# Designing a minibinder for a bacterial transcriptional regulator

The target is a bacterial transcriptional regulator protein.

Target sequence: MKDLKNALDLENYIVNDLKTDEDIKLYLNANLKDYLEDGDFNSFCRALEIVIKAKDTVAGFAQKAGISRTHLYSIFKNEKEPKFSTVVKIFQELGYELEIA

Starting binder: MEEALKKLEELIKAINEGKVFFDFDKGRLVLTEEPKEALEEIFLAFVENGDVKEVEQLLRKIKDPFLRKFVKYKFKKLEKEYFN

Predicted complex (target, then binder):
């Protein structure tokens, strides 16, 4: 394998590597810090998909969070940019709260 | 410590040149060229010496965003496991 052209295989490895809530927090925070520096929201959405897959199925998560499956898939495929309220719903279903420190 | 910094810079350069692969048997990034070195061994040298911020600054030089975030995550995980 010359480089990371098999991104799907590495993505599946990461999903299985995120075994604890602490690992998930470390992964999400690394991605959030990068987003705050580079503005690459699509890369952050990829991280959300990975975390959701580590905890649940995308369909099961969508049902619990009150987000249509089609909408959630479109966000992960970078076809739609979500409203902030949708991002808040995702974090809340993952068990996180947003606050200003 | 000077040797570890040079190896990290070489690893980052190799990552940006596409000369690194993910070794699924060992669960880590390695150089495609000899000698193969594991990312975690380089990171451990920095964690033991408290040079965390220098590593973080160097990791920003990784151009591929998916790989950069993965490498940053692995570094933070190693740091946390070292300090408990």
């Amino acid at each position: 394998m010359k480089d990371l052209k098999n991104a799907l295989d590495l993505e599946n490895y990461i999903v299985n590597d995120l075994k604890t809530d602490e690992d998930i927090k470390l992964y999400l925070n690394a991605n959030l810090k990068d987003y705050l520096e580079d503005g690459d929201f699509n890369s952050f959405c990829r991280a959300l998909e990975i975390v959701i897959k580590a905890k649940d199925t995308v369909a099961g998560f969508a049902q619990k969070a009150g987000i249509s499956r089609t909408h959630l898939y479109s966000i992960f495929k970078n076809e739609k940019e979500p409203k902030f309220s949708t991002v808040v719903k995702i974090f809340q279903e993952l068990g996180y709260e947003l606050e200003i420190a | 410590m000077e040797e570890a910094l040079k190896k990290l810079e070489e690893l980052i350069k190799a990552i940006n040149e596409g000369k690194v692969f993910f070794d699924f048997d060992k669960g880590r990034l390695v150089l495609t060229e000899e000698p193969k070195e594991a990312l975690e061994e380089i990171f451990l040298a920095f964690v033991e010496n408290g040079d965390v911020k220098e590593v973080e600054q160097l990791l920003r030089k990784i151009k591929d965003p998916f790989l950069r975030k993965f490498v940053k995550y692995k570094f933070k995980k190693l740091e946390k496991e070292y300090f408990n």

All structures and binding effects described here are model predictions, not experimental findings.

## Along the binder's fourth helix

What does F66Y+Y73M+K77E do to the starting binder?

Predicted binding is much weaker, and the model cannot place the candidate reliably. In the starting design, Phe66 rests on target Leu10, Ile14, Arg46 and Ile50, Tyr73 hydrogen-bonds to target Asp17, and Lys77 pairs with target Asp17 and Asp23. Losing the hydrogen bond and facing those acids with a glutamate could both be costly, though the effects cannot be separated.

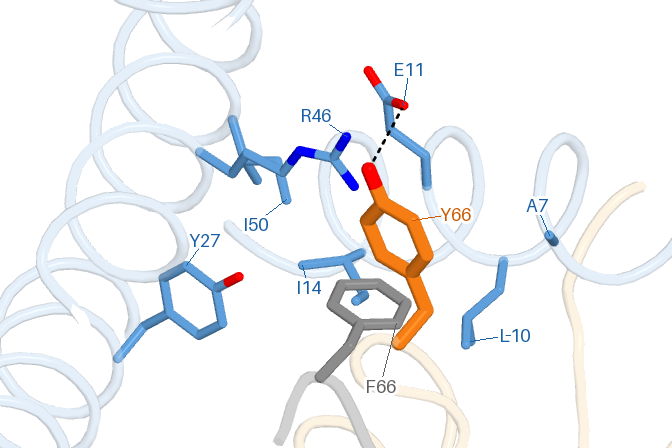
F66Y near target Leu10, Ile14, Arg46 and Ile50, with the old side chain gray, the new one orange and target residues blue. Here and below, any dashes link polar atoms that lie close in one sampled model; the discussion ignores those that don't recur across predictions.

How does K69M+F70Y+K77R compare?

It scores below the starting design, which remains the parent, and its binding position is uncertain. Methionine cannot reproduce Lys69's hydrogen bond to target Ser43, while tyrosine adds a hydroxyl where Phe70 meets target Leu10, Tyr13 and Ile14. Either might matter, as might arginine's different shape at position 77.

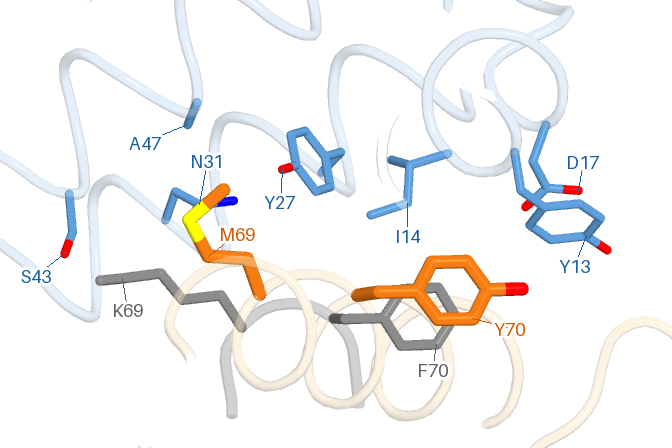
K69M and F70Y with target Tyr13, Ile14, Asn31 and Ser43.

What happens with V20N+K72R+Y73N?

Predicted affinity decreases sharply, with no dependable model of the complex. Binder Val20 has no steady contact, and arginine preserves the charge Lys72 offers target Asp34. The likeliest culprit is therefore Asn73, which is probably too short to cover target Leu18, Leu26 and Tyr27 as tyrosine does.

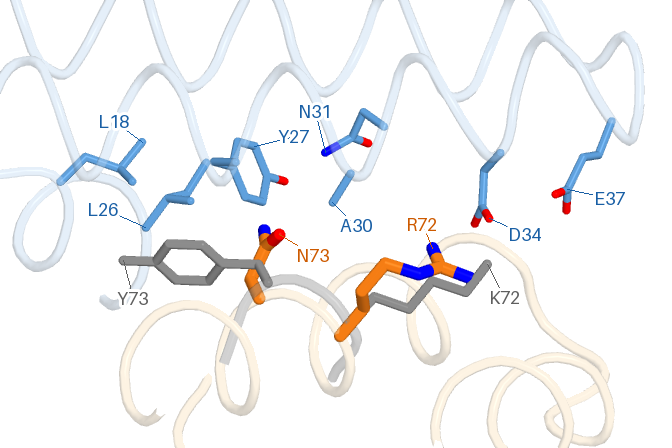
Y73N and K72R laid onto the parent's pose, near target Leu18, Leu26, Tyr27 and Asp34.

And F66L on its own?

The predicted effect is positive, and this candidate becomes the parent. Leu66 keeps contact with target Leu10 and Ile14, exchanging Arg46 and Ile50 for Glu11. Nearby, binder Leu67 reaches target Leu10 as Phe70 leaves it, and Lys74 replaces Lys77 as the salt-bridge partner of target Asp17. A smaller hydrophobic side chain may let the helix settle more comfortably.

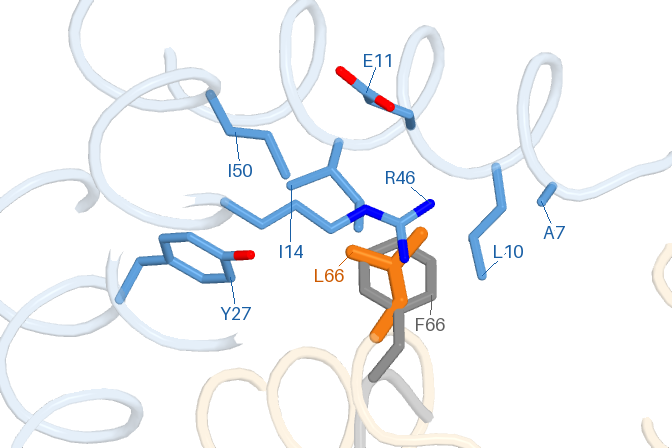
F66L among target Leu10, Glu11, Ile14, Arg46 and Ile50.

What is the effect of K69Y?

This mutation is expected to hurt badly, and no convincing pose emerges. In the parent, Lys69 lies against target Asn31, Asp34 and Ser43 and forms a salt bridge with Asp34. This polar, acidic patch appears to suit a flexible, positive side chain better than a bulky neutral ring.

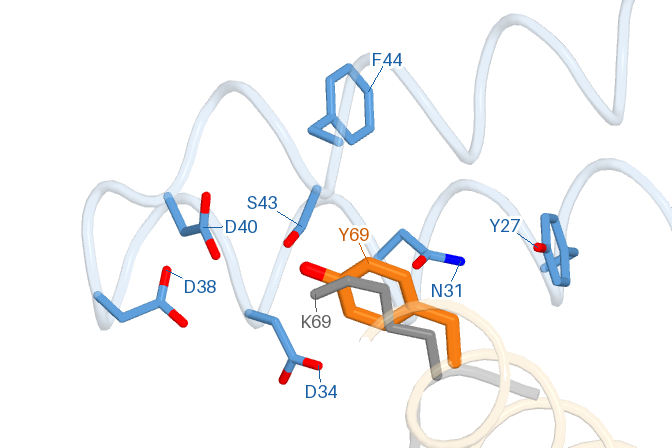
K69Y beside target Asn31, Asp34 and Ser43.

## The second helix

Does E33G change anything?

The predicted effect is roughly neutral, so the parent stays. Neither glutamate nor glycine at binder position 33 makes steady contact with the target. Elsewhere, Lys69 loses its packing on target Asp34 and Lys76 approaches the like-charged target Lys33, with little apparent consequence.

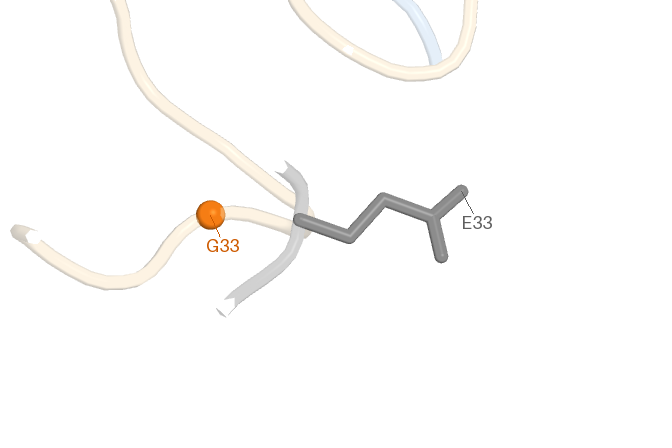
E33G, with the old binder laid onto the new pose and no target residue close enough to draw.

How does P35Q+K36V fare?

Predicted affinity increases, and both mutations are carried forward. Val36 touches target Tyr13, giving the ring a hydrophobic partner that Lys36 did not supply, while position 35 stays off the interface. The preceding loop also engages, with binder Val30 on target Leu8 and Thr32 on target Ala7, although Phe22 leaves target Leu10. Valine's contact is an appealing explanation, but removing the proline could also help the loop rearrange.

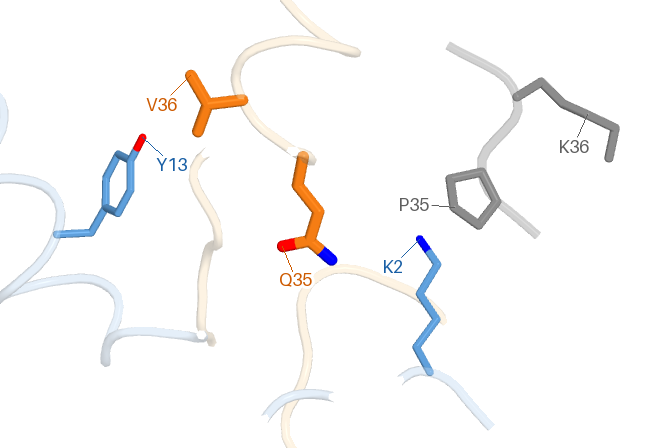
K36V and P35Q near target Lys2 and Tyr13, with the old binder laid onto the new pose.

## The loop and the outlying charges

What comes of D23I+L29I?

The candidate scores far below the parent. Binder Asp23 only grazes target Leu4, and Ile23 has no steady contact. Ile29 retains Leu29's backbone hydrogen bond with target Leu10 but loses the packing against it. Branching close to the backbone may fit poorly here, or the loop may need Asp23 to hold its shape.

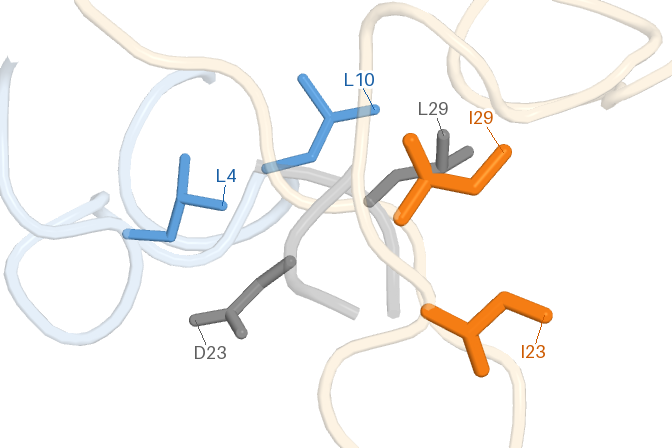
L29I and D23I with target Leu4 and Leu10.

What about R60I+K80Y?

The predicted effect is strongly negative. Ile60, in the third helix, gives up Arg60's salt bridge to target Glu37. Tyr80 lies against target Glu22 and Leu26 but cannot pair with Glu22 as Lys80 does. Neutral packing seems a poor substitute for these charge pairs, though their separate worth is unknown.

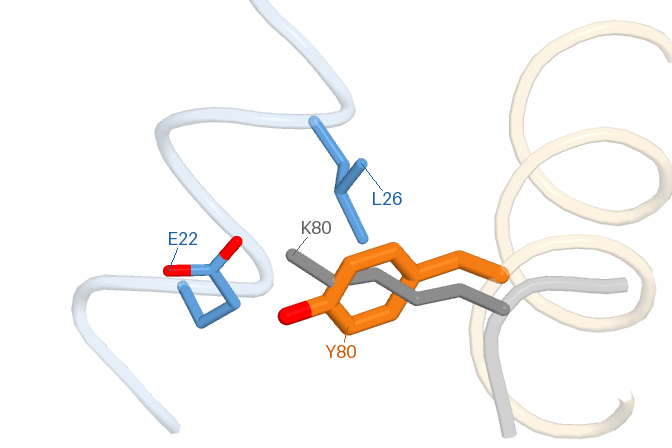
K80Y next to target Glu22 and Leu26.

Where does F22A+R28Y leave the design?

Predicted binding becomes far weaker. Tyr28 loses Arg28's packing and salt bridge with target Asp9. Further along the loop, binder Val30 and Thr32 let go of target Leu8 and Ala7, and Leu31 loses its backbone hydrogen bond with target Leu8. Arg28 may anchor this stretch, but Phe22, despite having no steady target contact in the parent, could support it from within.

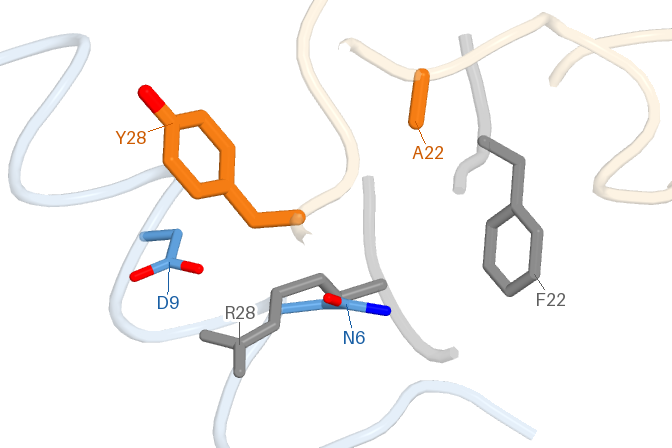
R28Y and F22A near target Asn6 and Asp9, with the old binder laid onto the new pose.

## The middle of the fourth helix and its neighbors

How does the binder respond to E2S+L67V+K72I?

Predicted affinity falls steeply. Ile72 loses Lys72's salt bridge to target Asp34, Val67 only brushes target Leu10 where leucine packed against it, and binder position 2 remains out of contact. The pose shifts, bringing binder Phe22 and Phe24 onto the target while Arg28 and Leu29 lose their hold on target Asp9 and Leu10. The missing charge is a plausible cause, but it is not tested alone.

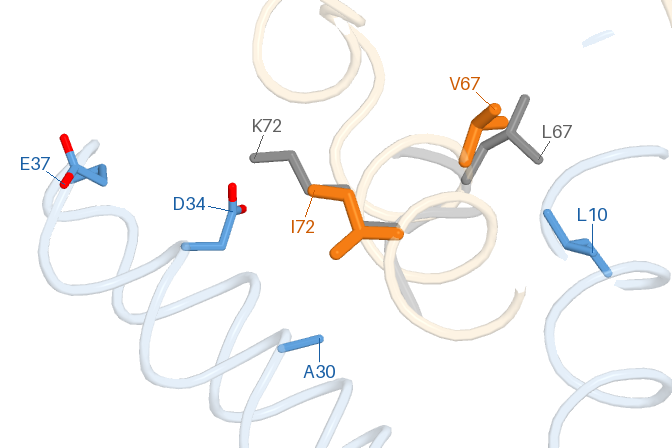
K72I and L67V with target Leu10, Ala30, Asp34 and Glu37.

What does L31Y+F70N+K77L produce?

It scores well below the parent, by a large margin, and has no trustworthy pose. The parent's Leu31 covers target Leu10 and Tyr13, Phe70 covers target Tyr13, Ile14 and Asp17, and Lys77 pairs with target Asp23. Crowding at the first site, lost hydrophobic surface at the second and lost charge at the third could each contribute.

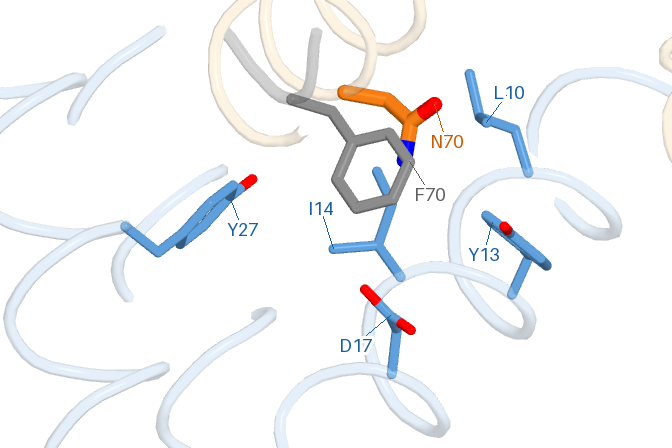
F70N facing target Leu10, Tyr13, Ile14 and Asp17.

What does F70L do by itself?

The predicted effect is negative and large. Leu70 still touches target Tyr13 and Ile14 but no longer reaches Asp17. The pose shifts too, and binder Arg28 and Leu29 again release target Asp9 and Leu10. This single mutation suggests that hydrophobicity is not enough here, and that phenylalanine's broad, flat ring helps seat the binder.

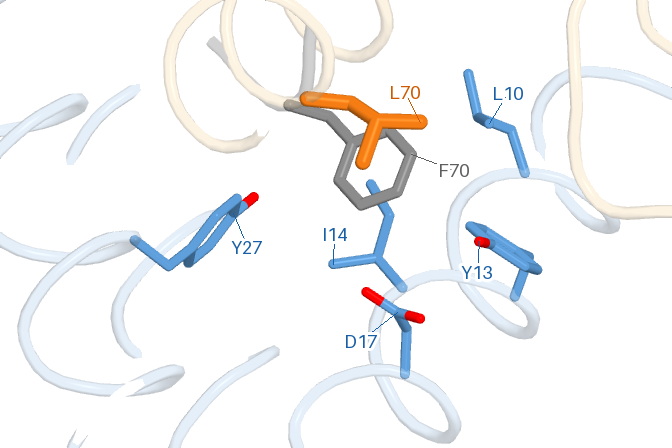
F70L against target Tyr13, Ile14 and Asp17.

## The loop and the fourth helix together

What follows from L31E+V36L+D64E?

Predicted binding is weaker. Glu31 loses Leu31's backbone hydrogen bond to target Leu8 and its packing on target Leu10 and Tyr13. Leu36 also loses contact with that tyrosine, while binder position 64 still only skims target Leu10. The pose moves, perhaps because a charged glutamate is unwelcome on this hydrophobic surface.

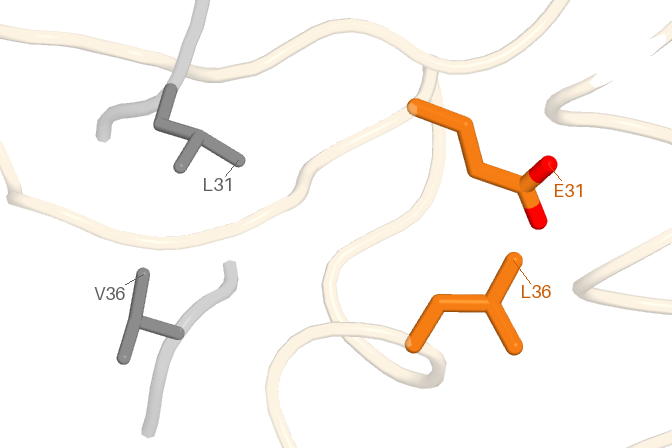
L31E and V36L, with the old binder laid onto the new pose and no target residue near enough to show.

How does L29N+L31V+L67V turn out?

This combination is expected to help, and it becomes the parent. Asn29 preserves both the backbone hydrogen bond and the packing with target Leu10. Val31 keeps leucine's contacts and adds packing on target Leu8, while Val67 scarcely reaches target Leu10. Binder Phe70 regains target Leu10 and Lys72 pairs with target Glu37, though some packing elsewhere is lost.

Smaller side chains may allow a closer fit, but no one mutation can take the credit. L67V also appeared in a much poorer candidate, so its effect cannot be read from either result.

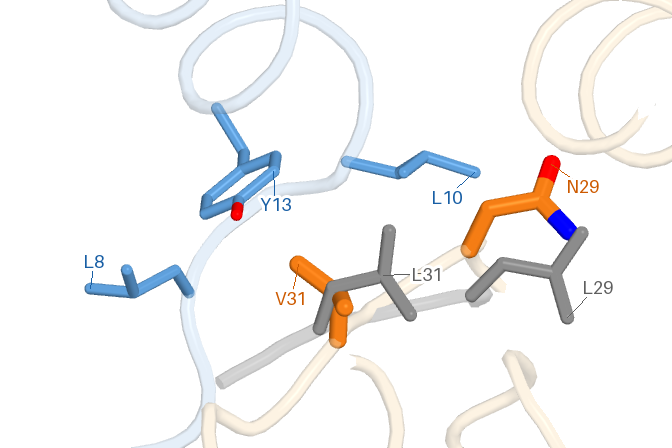
L31V and L29N along target Leu8, Leu10 and Tyr13.

Does K76V make a difference?

Predicted affinity is essentially unchanged, and the parent is kept. Lysine and valine alike make only glancing contact with target Leu26, so this positive charge appears dispensable.

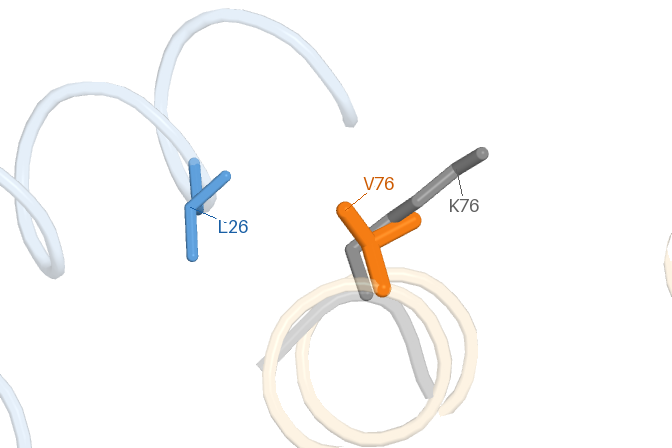
K76V near target Leu26.

What is the result of V31F+L66N+F70R?

It is expected to hurt greatly, and the model finds no reliable arrangement. The parent's Val31, Leu66 and Phe70 all converge on target Leu10. A larger ring in the loop may crowd this site, while asparagine and arginine bring polarity and charge to a largely hydrophobic patch.

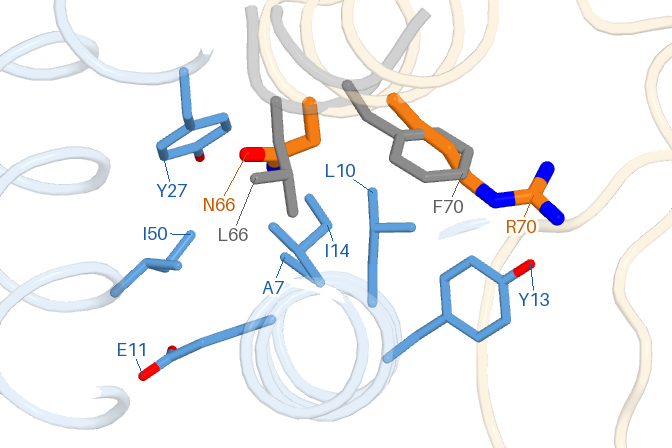
F70R and L66N around target Leu10, Glu11, Tyr13 and Ile14.

## What the target asks of a binder

The best design carries L29N+L31V+P35Q+K36V+F66L+L67V. Its predicted binding is far stronger than the starting binder's, and its interface is modelled with confidence.

Final binder: MEEALKKLEELIKAINEGKVFFDFDKGRNVVTEEQVEALEEIFLAFVENGDVKEVEQLLRKIKDPLVRKFVKYKFKKLEKEYFN

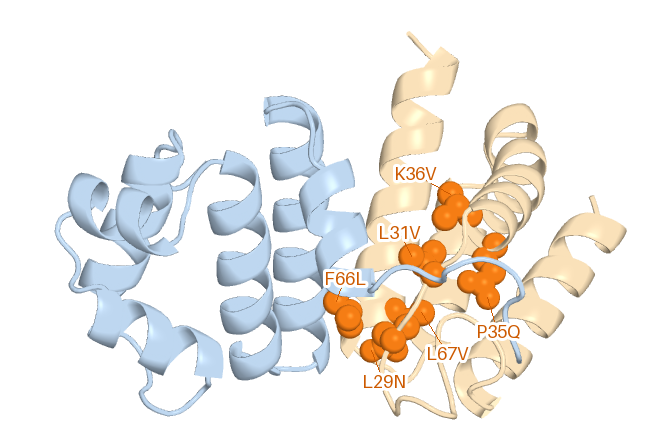
The final complex, with the target pale blue, the binder pale orange and side chains that differ from the start as orange spheres.

The predictions favor a closely fitted hydrophobic cover over target Leu10, Tyr13 and Ile14, with phenylalanine at binder position 70, leucine at 66 and compact valines at 31 and 36. Binder Asn29 and Val31 add backbone hydrogen bonds to target Leu10 and Leu8. Tyr73 combines packing on target Leu18, Leu26 and Tyr27 with hydrogen bonding to Asp17.

Around this core, the models favor positive side chains facing the target's acids: Arg28 at Asp9, Arg60 at Glu37, Arg68 and Lys72 at Asp34, Lys74 and Lys77 at Asp17, and Lys80 at Glu22. Binder Lys69 suits the polar patch of target Asn31, Asp34 and Ser43, whereas binder positions 33 and 76 look tolerant.

The predictions argue most directly against leucine at 70 and tyrosine at 69. Evidence from combined mutations also discourages aromatic or acidic residues at 31, polar groups at 66 and 70, replacing Tyr73, and trading salt bridges for neutral packing.